Target, a bacterial GIY-YIG nuclease family protein: MSTQVKIGDRTFSCVKLSEANFKDIAAVYVILCVEKGGSWTVLDVGQSGEVGTRINSHDRQSCWESNCTNKNIWVCVYPMPSSQYSKDDRTQFESFLRKKYNPPCGER

Starting minibinder: QSRWRRALRSLSESEIEQVRGLWGIMGVRTPRQLARFIKIAFSALAEENPDLAEAVEDLPEEIPDVDIDGDLSFDEFVELVRQ

Backbone model:
């Protein structure tokens, strides 16, 4: 599994959920279930002004684990700093990715 | 004795950009978190660069003799660990 993954035509930086401590940055994030061959499916998509806090909240982790039986869960983050992007920009990109991948977890 | 330091100095431009991406999303505020960051970065790169797997084996649980308070830029990190 590469640390850089192209999702929705943007390059995300990715790390195992179990191994990482995330910065509280403004970003869009994608939760992947990764197979041994490196193929992946999208479990969830979200955005936050403080991604570290959002990911650590654990409010959706049971859904991620239920939909990823091998439990090889990765977090991919695309930084969208407020100096360059509004919250509306993050929400729009989140919505685009949710429509593209139709994840089983998270709100519509 | 710093295999991981030599490995860091030898990274290609492509490998450095991957590490920069991880630095941009992971919180590193302590010598233990710095060691964990380097372990994670090298383990991810080791799939295509096996020398990094060997360097990870020599990585301490905390990077010695560093003073980190959480305001370190990526370029400062690179300079710190390449010394």
């Amino acid at each position: 599994m590469s640390t850089q993954v192209k999702i929705g035509d943007r390059t995300f930086s990715c790390v195992k959920l179990s191994e990482a401590n995330f910065k509280d940055i403004a970003a869009v994030y994608v939760i992947l279930c990764v197979e041994k061959g490196g193929s992946w499916t999208v479990l969830d998509v979200g955005q936050s002004g403080e991604v570290g806090t959002r990911i650590n909240s654990h409010d959706r982790q049971s859904c991620w684990e239920s939909n990823c039986t091998n439990k090889n869960i990765w977090v991919c983050v695309y930084p969208m700093p407020s100096s360059q992007y509004s919250k509306d920009d993050r929400t729009q990109f989140e919505s685009f990715l949710r429509k593209k991948y139709n994840p089983p977890c998270g709100e519509r | 004795q710093s295999r991981w330091r030599r490995a860091l100095r030898s990274l290609s431009e492509s490998e450095i950009e991957q590490v920069r991406g991880l630095w941009g999303i992971m919180g590193v505020r302590t010598p233990r978190q710095l060691a964990r960051f380097i372990k994670i970065a090298f383990s991810a790169l080791a799939e295509e660069n096996p020398d990094l797997a060997e360097a990870v084996e020599d990585l301490p649980e905390e990077i010695p003799d560093v003073d980190i308070d959480g305001d370190l830029s990526f370029d400062e990190f690179v300079e710190l660990v390449r010394q």

All structures and outcomes below were predicted by a model, and none was tested experimentally.

## Mutant 1

The binder's glycine 21 was changed to tyrosine, isoleucine 25 to leucine and methionine 26 to serine. In helix 2, Gly21 had grazed target Ser13, while Ile25 lay against target Ser13 and Val77 and shared a backbone hydrogen bond with target Lys23. Met26, in the following loop, had touched target Ala20.

Under these replacements, predicted affinity fell sharply. The model could not place the mutant reliably. Tyrosine may have crowded the strand bearing target Ser13, and leucine, though the same size as isoleucine, branches differently.

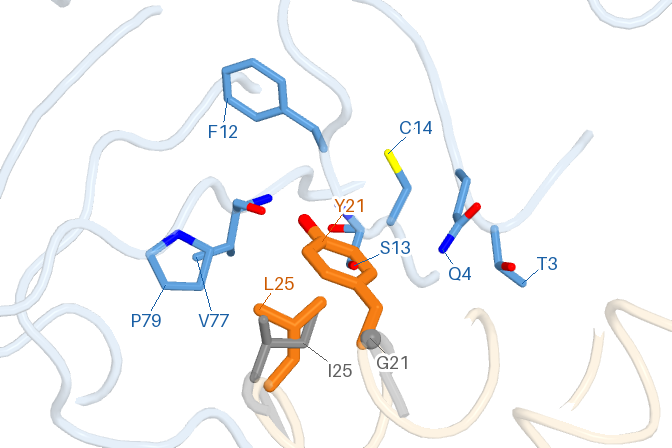
Isoleucine 25 to leucine and glycine 21 to tyrosine, overlaid on the earlier pose near target Gln4, Ser13 and Val77, with old side chains gray, new ones orange and target residues blue. Here and below, any dashes link polar atoms that lie close in one sampled model; the text follows the consensus of the predictions, so the two can differ.

## Mutant 2

Glutamine 18 went to isoleucine, alanine 44 to leucine and glutamate 47 to isoleucine. Gln18, in helix 2, had hydrogen-bonded to target Thr3 and touched Gln4. From helix 3, Ala44 had met target Thr3, and Glu47 had bonded to the backbone of target Met1.

The modelled outcome for binding was a steep decline, with no dependable docking. Hydrocarbon side chains could make neither hydrogen bond, which may have loosened the hold on the target's N-terminus.

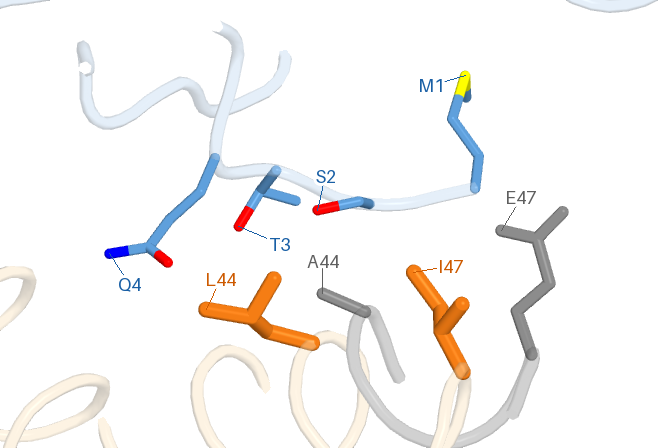
Alanine 44 to leucine and glutamate 47 to isoleucine, beside target Met1 through Gln4.

## Mutant 3

Glutamine 18 became tyrosine, glycine 24 isoleucine and arginine 36 serine. Gln18 had engaged target Thr3 and Gln4, and Gly24 had brushed target Lys23 and Ile25. Arg36, in helix 3, had rested against target Glu19 and bonded to its backbone.

With these changes, engagement was expected to be severely impaired. The binder's position was uncertain. Serine probably lacked arginine's reach, and the two bulkier residues may have crowded helix 2.

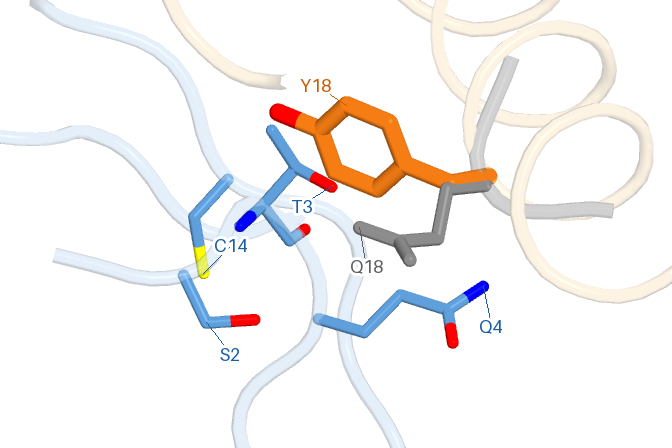
Glutamine 18 to tyrosine, overlaid on the earlier pose near target Thr3, Gln4 and Cys14.

## Mutant 4

The replacements were glycine 21 to histidine, methionine 26 to leucine and arginine 36 to histidine. The old residues had lain by target Ser13, Ala20 and Glu19, respectively.

Computed affinity dropped far below the baseline's, and no convincing complex emerged. A ring at binder position 21 may again have been too bulky, though the other replacements could equally have been responsible.

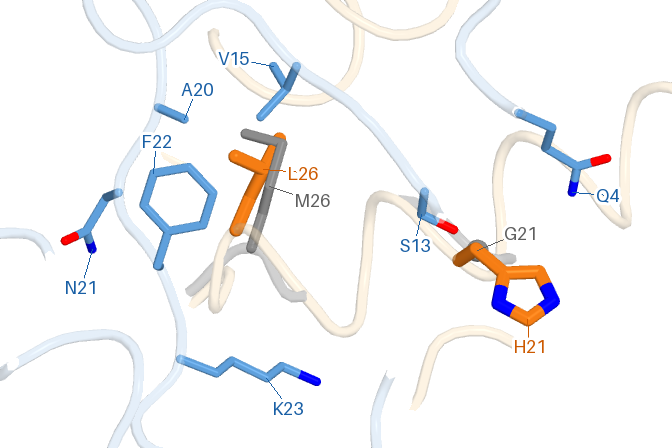
Methionine 26 to leucine and glycine 21 to histidine, overlaid on the earlier pose near target Gln4, Ser13 and Ala20.

## Mutant 5

Helix 3 took arginine 36 to glutamine, isoleucine 40 to glycine and glutamate 47 to phenylalanine. Ile40 had covered target Val15 and Glu19, while Arg36 and Glu47 had bonded to the backbone of target Glu19 and Met1, respectively.

The predicted result was a large loss of binding, without a trustworthy pose. Glycine removed a hydrophobic side chain and tends to destabilize helices, so the fold may have suffered along with the interface.

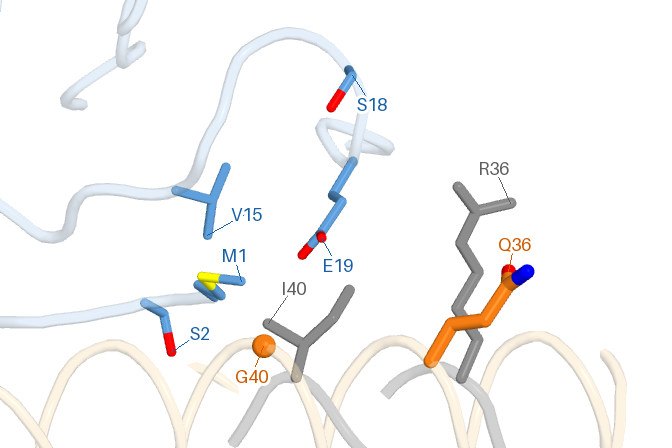
Isoleucine 40 to glycine and arginine 36 to glutamine, near target Val15 and Glu19.

## Mutant 6

Glycine 21 was changed to asparagine, glutamine 33 to aspartate and alanine 44 to serine. Gly21 had only skimmed target Ser13, and Gln33, in helix 3, target Asn21. Ala44 had sat against target Thr3.

Engagement was predicted to be enhanced, and this mutant became the baseline. Binder Asn21 hydrogen-bonded to target Gln4, and Asp33 to target Asn21. Ser44 kept the contact with target Thr3, and Met26 gained a backbone hydrogen bond to target Lys23. Short polar groups seemed to suit these polar partners, although no replacement was tried alone.

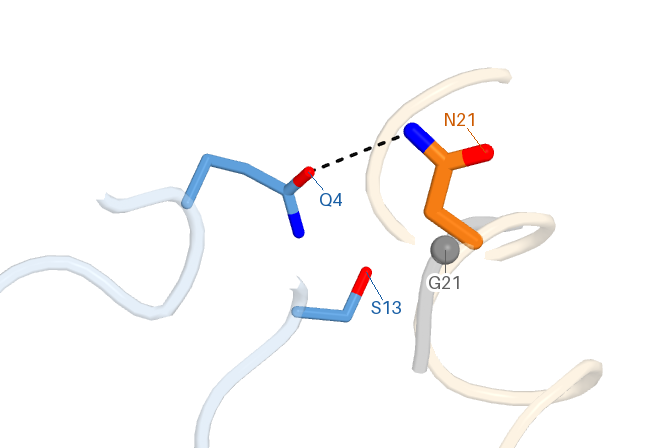
Glycine 21 to asparagine, with target Gln4 and Ser13.

## Mutant 7

Glutamate 15 went to glutamine, glycine 27 to threonine and alanine 55 to isoleucine. Glu15 in helix 2 and Ala55 in helix 4 had made no lasting target contact. Gly27, in the loop, had bonded backbone to backbone with target Asn21.

Under these replacements, predicted affinity went up, and all three joined the baseline. Thr27 kept that bond, leaned against target Asn21 and added hydrogen bonds to the backbone of target Phe22 and Lys23. Binder Ile25 reached target Phe22, while Met26 lost its bond to target Lys23. Gln15 and Ile55 made no steady contact either, so the threonine hydroxyl was the likeliest contributor, though indirect effects remained possible.

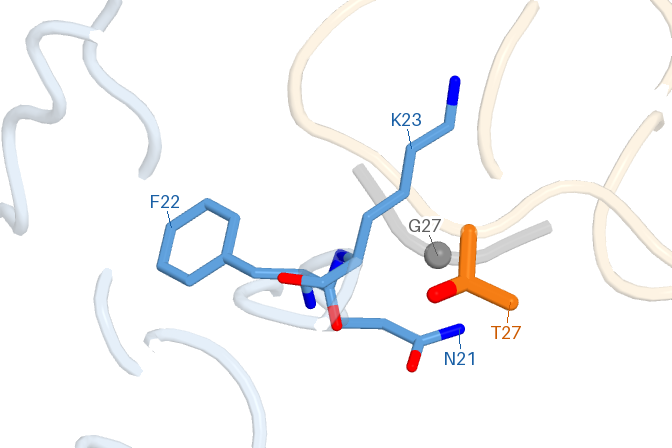
Glycine 27 to threonine, beside target Asn21, Phe22 and Lys23.

## Mutant 8

Helix 2 received glutamine 18 to valine, leucine 22 to tyrosine and isoleucine 25 to phenylalanine. Gln18 had touched target Gln4, and Leu22 target Thr3. Binder Ile25 had nestled among target Ser13, Phe22, Val77 and Pro79.

The modelled outcome was a major decline in binding. Val18 still met target Gln4, and Tyr22 added hydrogen bonds to target Thr3, Gln4 and the Cys14 backbone. However, Phe25 missed target Pro79, and binder Asn21 lost its bond to target Gln4. The rings may have gained contacts at the expense of the original fit.

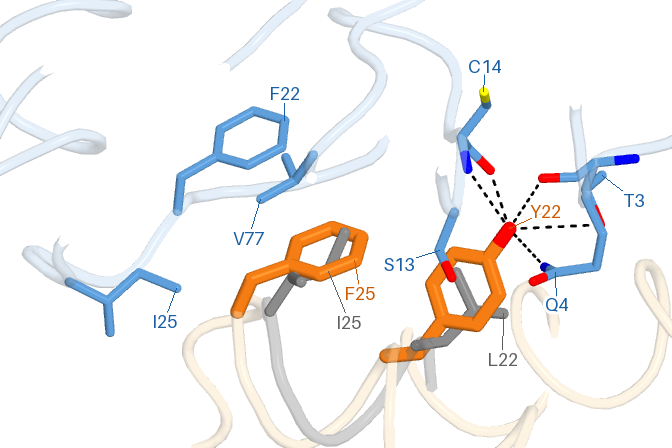
Isoleucine 25 to phenylalanine and leucine 22 to tyrosine, among target Thr3, Gln4, Cys14, Phe22 and Val77.

## Mutant 9

Glycine 24 became lysine, methionine 26 phenylalanine and threonine 27 glutamate. Gly24 and Met26 had made only glancing contacts, while Thr27 had bonded to the backbone of target Asn21, Phe22 and Lys23.

Engagement was expected to be impaired. Lys24 remained peripheral, and Phe26 settled against target Asn21. Glu27 still bonded to target Asn21 and touched Lys23, but the bonds to the Phe22 and Lys23 backbone were gone. A longer, charged side chain probably could not stand in for threonine's hydroxyl.

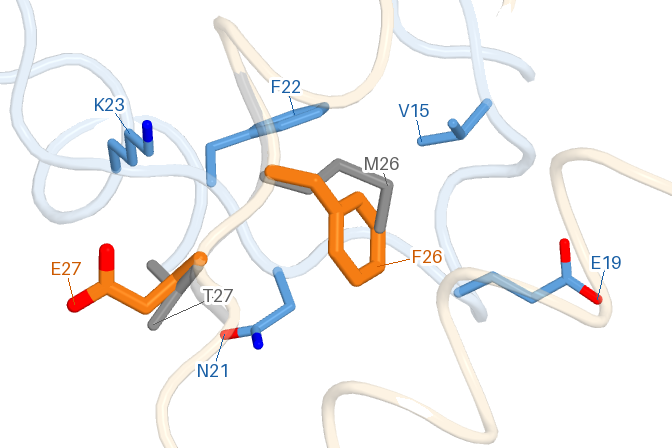
Threonine 27 to glutamate and methionine 26 to phenylalanine, near target Asn21, Phe22 and Lys23.

## Mutant 10

The binder's asparagine 21 was changed to glutamine, methionine 26 to aspartate and isoleucine 40 to histidine. Binder Asn21 had bonded to target Gln4, Met26 had lain loosely by target Val15 and the Asn21 loop, and Ile40 had touched target Glu19.

Computed affinity went down steeply, and the docking was unreliable. Polar groups at binder positions 26 and 40 may have been poor neighbors for hydrophobic target Val15.

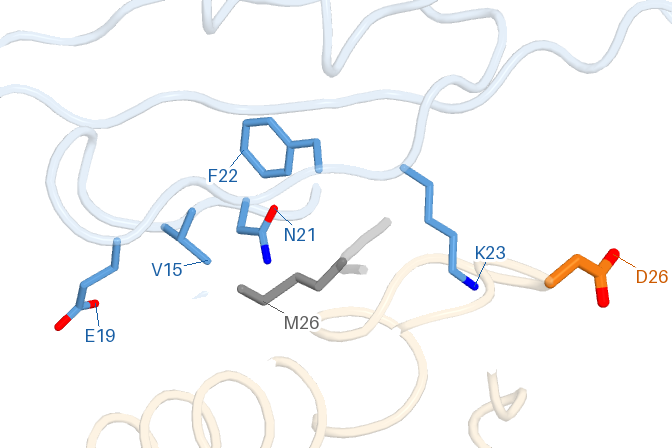
Methionine 26 to aspartate, overlaid on the earlier pose near target Val15, Glu19 and Phe22.

## Mutant 11

The replacements were tryptophan 23 to phenylalanine, isoleucine 25 to tyrosine and serine 44 to glutamate. Trp23's backbone had bonded to target Lys23, binder Ile25 had occupied the patch around target Val77, and Ser44 had met target Thr3.

Predicted binding declined greatly, with no settled placement. Tyrosine and glutamate may have been oversized for their sites. Phenylalanine retained the backbone groups, so its role was unclear.

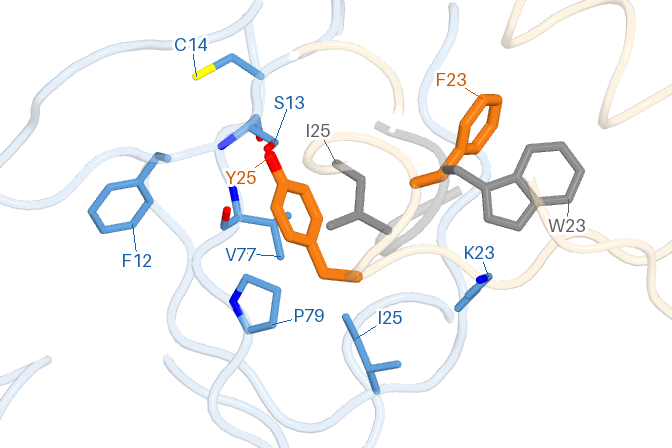
Isoleucine 25 to tyrosine and tryptophan 23 to phenylalanine, overlaid on the earlier pose near target Ser13, Lys23, Val77 and Pro79.

## Mutant 12

Glutamine 18 went to lysine, leucine 22 to glutamine and isoleucine 40 to valine. The originals had rested against target Gln4, Thr3 and Glu19, respectively.

Engagement was predicted to be strongly impaired. Gln22 added a bond to the backbone of target Cys14, and Val40 touched target Val15 as well as Glu19. But Lys18 hardly reached target Gln4, and the unchanged binder Ile25 lost target Val77 and Pro79. That hydrophobic packing may have mattered more than the additions.

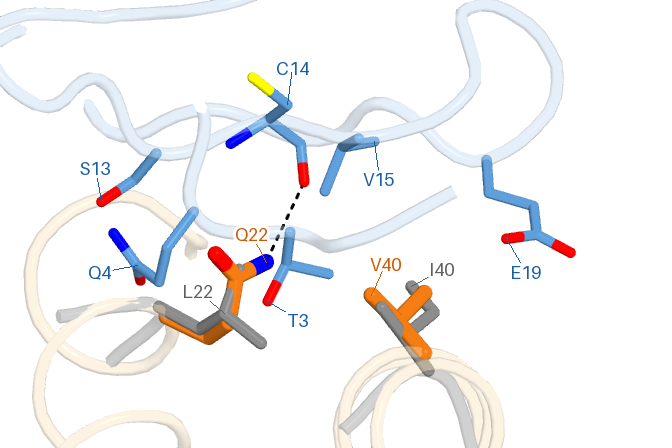
Leucine 22 to glutamine and isoleucine 40 to valine, with target Thr3, Cys14, Val15 and Glu19.

## Mutant 13

Isoleucine 25 became lysine, methionine 26 glutamine and aspartate 33 glutamate. Binder Ile25 had lain against target Ser13, Phe22, Val77 and Pro79. In this baseline, Met26 and Asp33 only brushed the target around its Asn21.

Under these replacements, modelled affinity plunged, and no credible arrangement was found. Burying a lysine charge in a largely hydrophobic patch was a plausible cause.

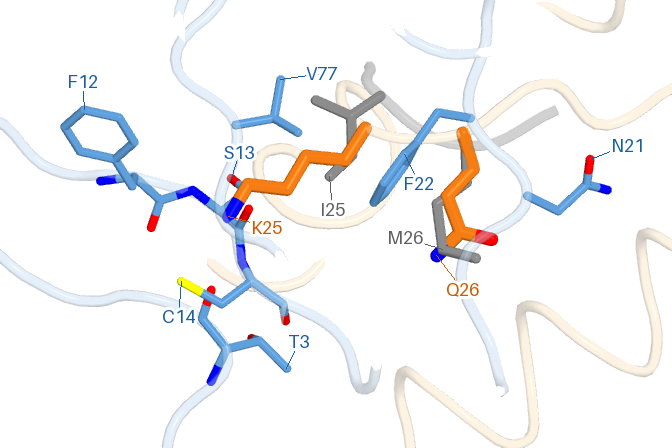
Isoleucine 25 to lysine and methionine 26 to glutamine, overlaid on the earlier pose near target Ser13, Phe22 and Val77.

## Mutant 14

Glutamine 18 was changed to leucine, isoleucine 25 to methionine and threonine 27 to valine. Gln18 had touched target Gln4, binder Ile25 the patch around target Val77, and Thr27 the target loop from Asn21 to Lys23.

The computed outcome was a large decline in binding. Leu18 kept its contact, but Met25 missed target Val77, and Val27 lacked the bonds to the backbone of target Phe22 and Lys23. Binder Asn21 and Leu22 also lost their partners. Valine resembles threonine without the hydroxyl, which supported a role for that group without isolating it.

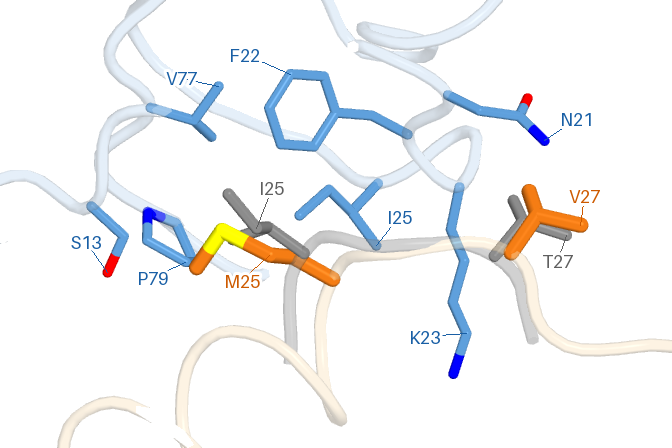
Isoleucine 25 to methionine and threonine 27 to valine, near target Asn21, Phe22, Lys23 and Val77.

## Mutant 15

The binder took asparagine 21 to aspartate, leucine 22 to methionine and isoleucine 25 to threonine. These positions had engaged target Gln4, Thr3 and the Val77 patch, respectively.

Engagement was expected to be far weaker, and the pose could not be established. Aspartate lacks asparagine's hydrogen-bond donor, and threonine was perhaps too small and polar for the patch.

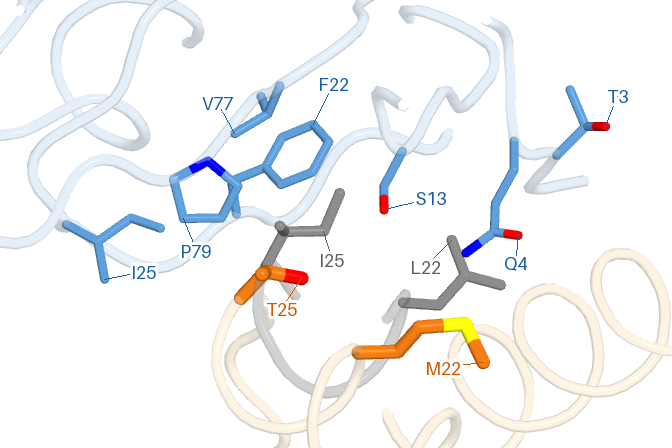
Isoleucine 25 to threonine and leucine 22 to methionine, near target Thr3, Phe22, Val77 and Pro79.

## Mutant 16

Glutamine 18 went to methionine, leucine 22 to valine and isoleucine 40 to leucine. They had touched target Gln4, Thr3 and Glu19, in that order.

Predicted affinity fell substantially. All three contacts survived, and Leu40 and Met26 gained target Val15, while binder Ile25 lost target Pro79. These modest shifts did not explain so large a drop.

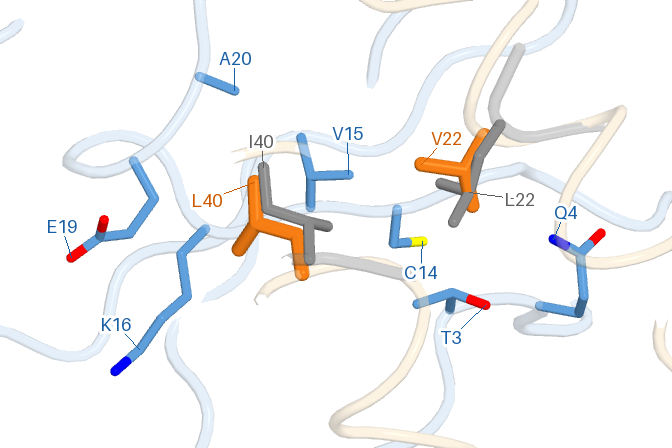
Leucine 22 to valine and isoleucine 40 to leucine, with target Thr3, Val15 and Glu19.

## Mutant 17

The binder's asparagine 21 became isoleucine, leucine 22 methionine and serine 44 threonine. The asparagine had bonded to target Gln4, and the other two had flanked target Thr3.

The modelled outcome was a severe decline in binding. Thr44 kept its contact, but Ile21 and Met22 only grazed the target. Gln18 lost target Gln4, and binder Ile25 lost target Phe22 and Pro79. Helix 2 appeared to have loosened, despite new contacts from the binder's loop to target Ala20 and Lys23.

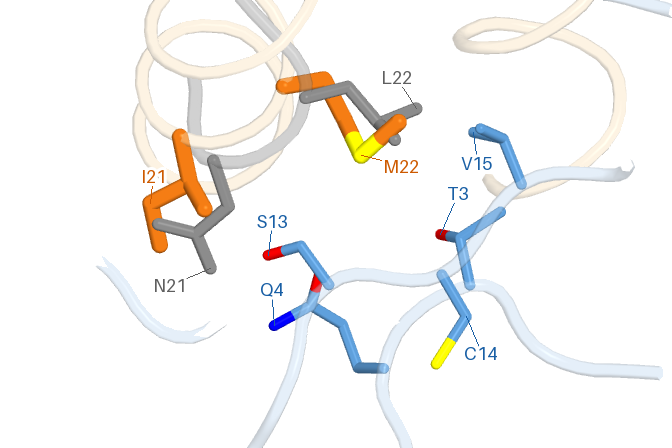
Leucine 22 to methionine and asparagine 21 to isoleucine, near target Thr3, Gln4 and Ser13.

## Final design

The best design was mutant 7: QSRWRRALRSLSESQIEQVRNLWGIMTVRTPRDLARFIKIAFSSLAEENPDLAEIVEDLPEEIPDVDIDGDLSFDEFVELVRQ

It carried the binder's new Asn21, Asp33 and Ser44 from mutant 6, plus Gln15, Thr27 and Ile55. Its interface was modelled confidently, and its predicted binding was far better than that of the starting design.

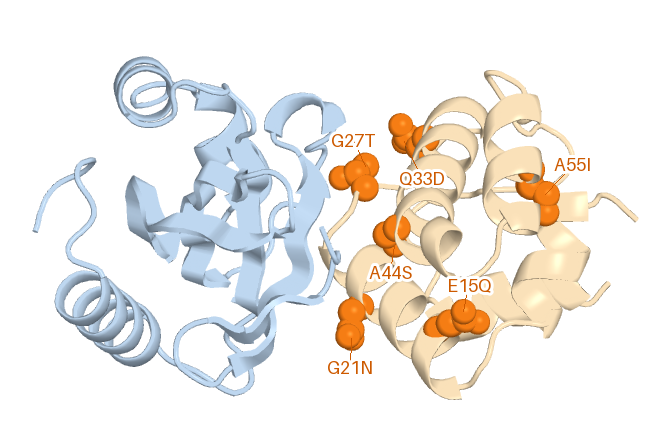
The final complex, with the target pale blue, the binder pale orange and side chains that differ from the start as orange spheres.

## What the target wanted

The predictions favored isoleucine at binder position 25, set against target Ser13, Phe22, Val77 and Pro79. Every mutant replacing it fared much worse, even with another hydrophobic residue. Beside it, they favored threonine at position 27, whose hydroxyl could reach the backbone of target Phe22 and Lys23. Main-chain bonds from binder positions 23 and 25 to target Lys23, and from 27 to target Asn21, completed the hold on this loop.

On the target's N-terminal side, the predictions favored a short neutral amide at binder position 21 and glutamine at 18, both facing target Gln4. Target Thr3 was best served by leucine at binder position 22 and a small residue at 44, and target Glu19 by isoleucine at 40.

They disfavored mutants with rings at binder positions 21, 22 or 25, polar residues at 25 or 26, or no hydroxyl at 27. Extra contacts did not rescue mutants in which binder Ile25 lost part of its patch. Because replacements always came in threes, each single-position preference remained an inference.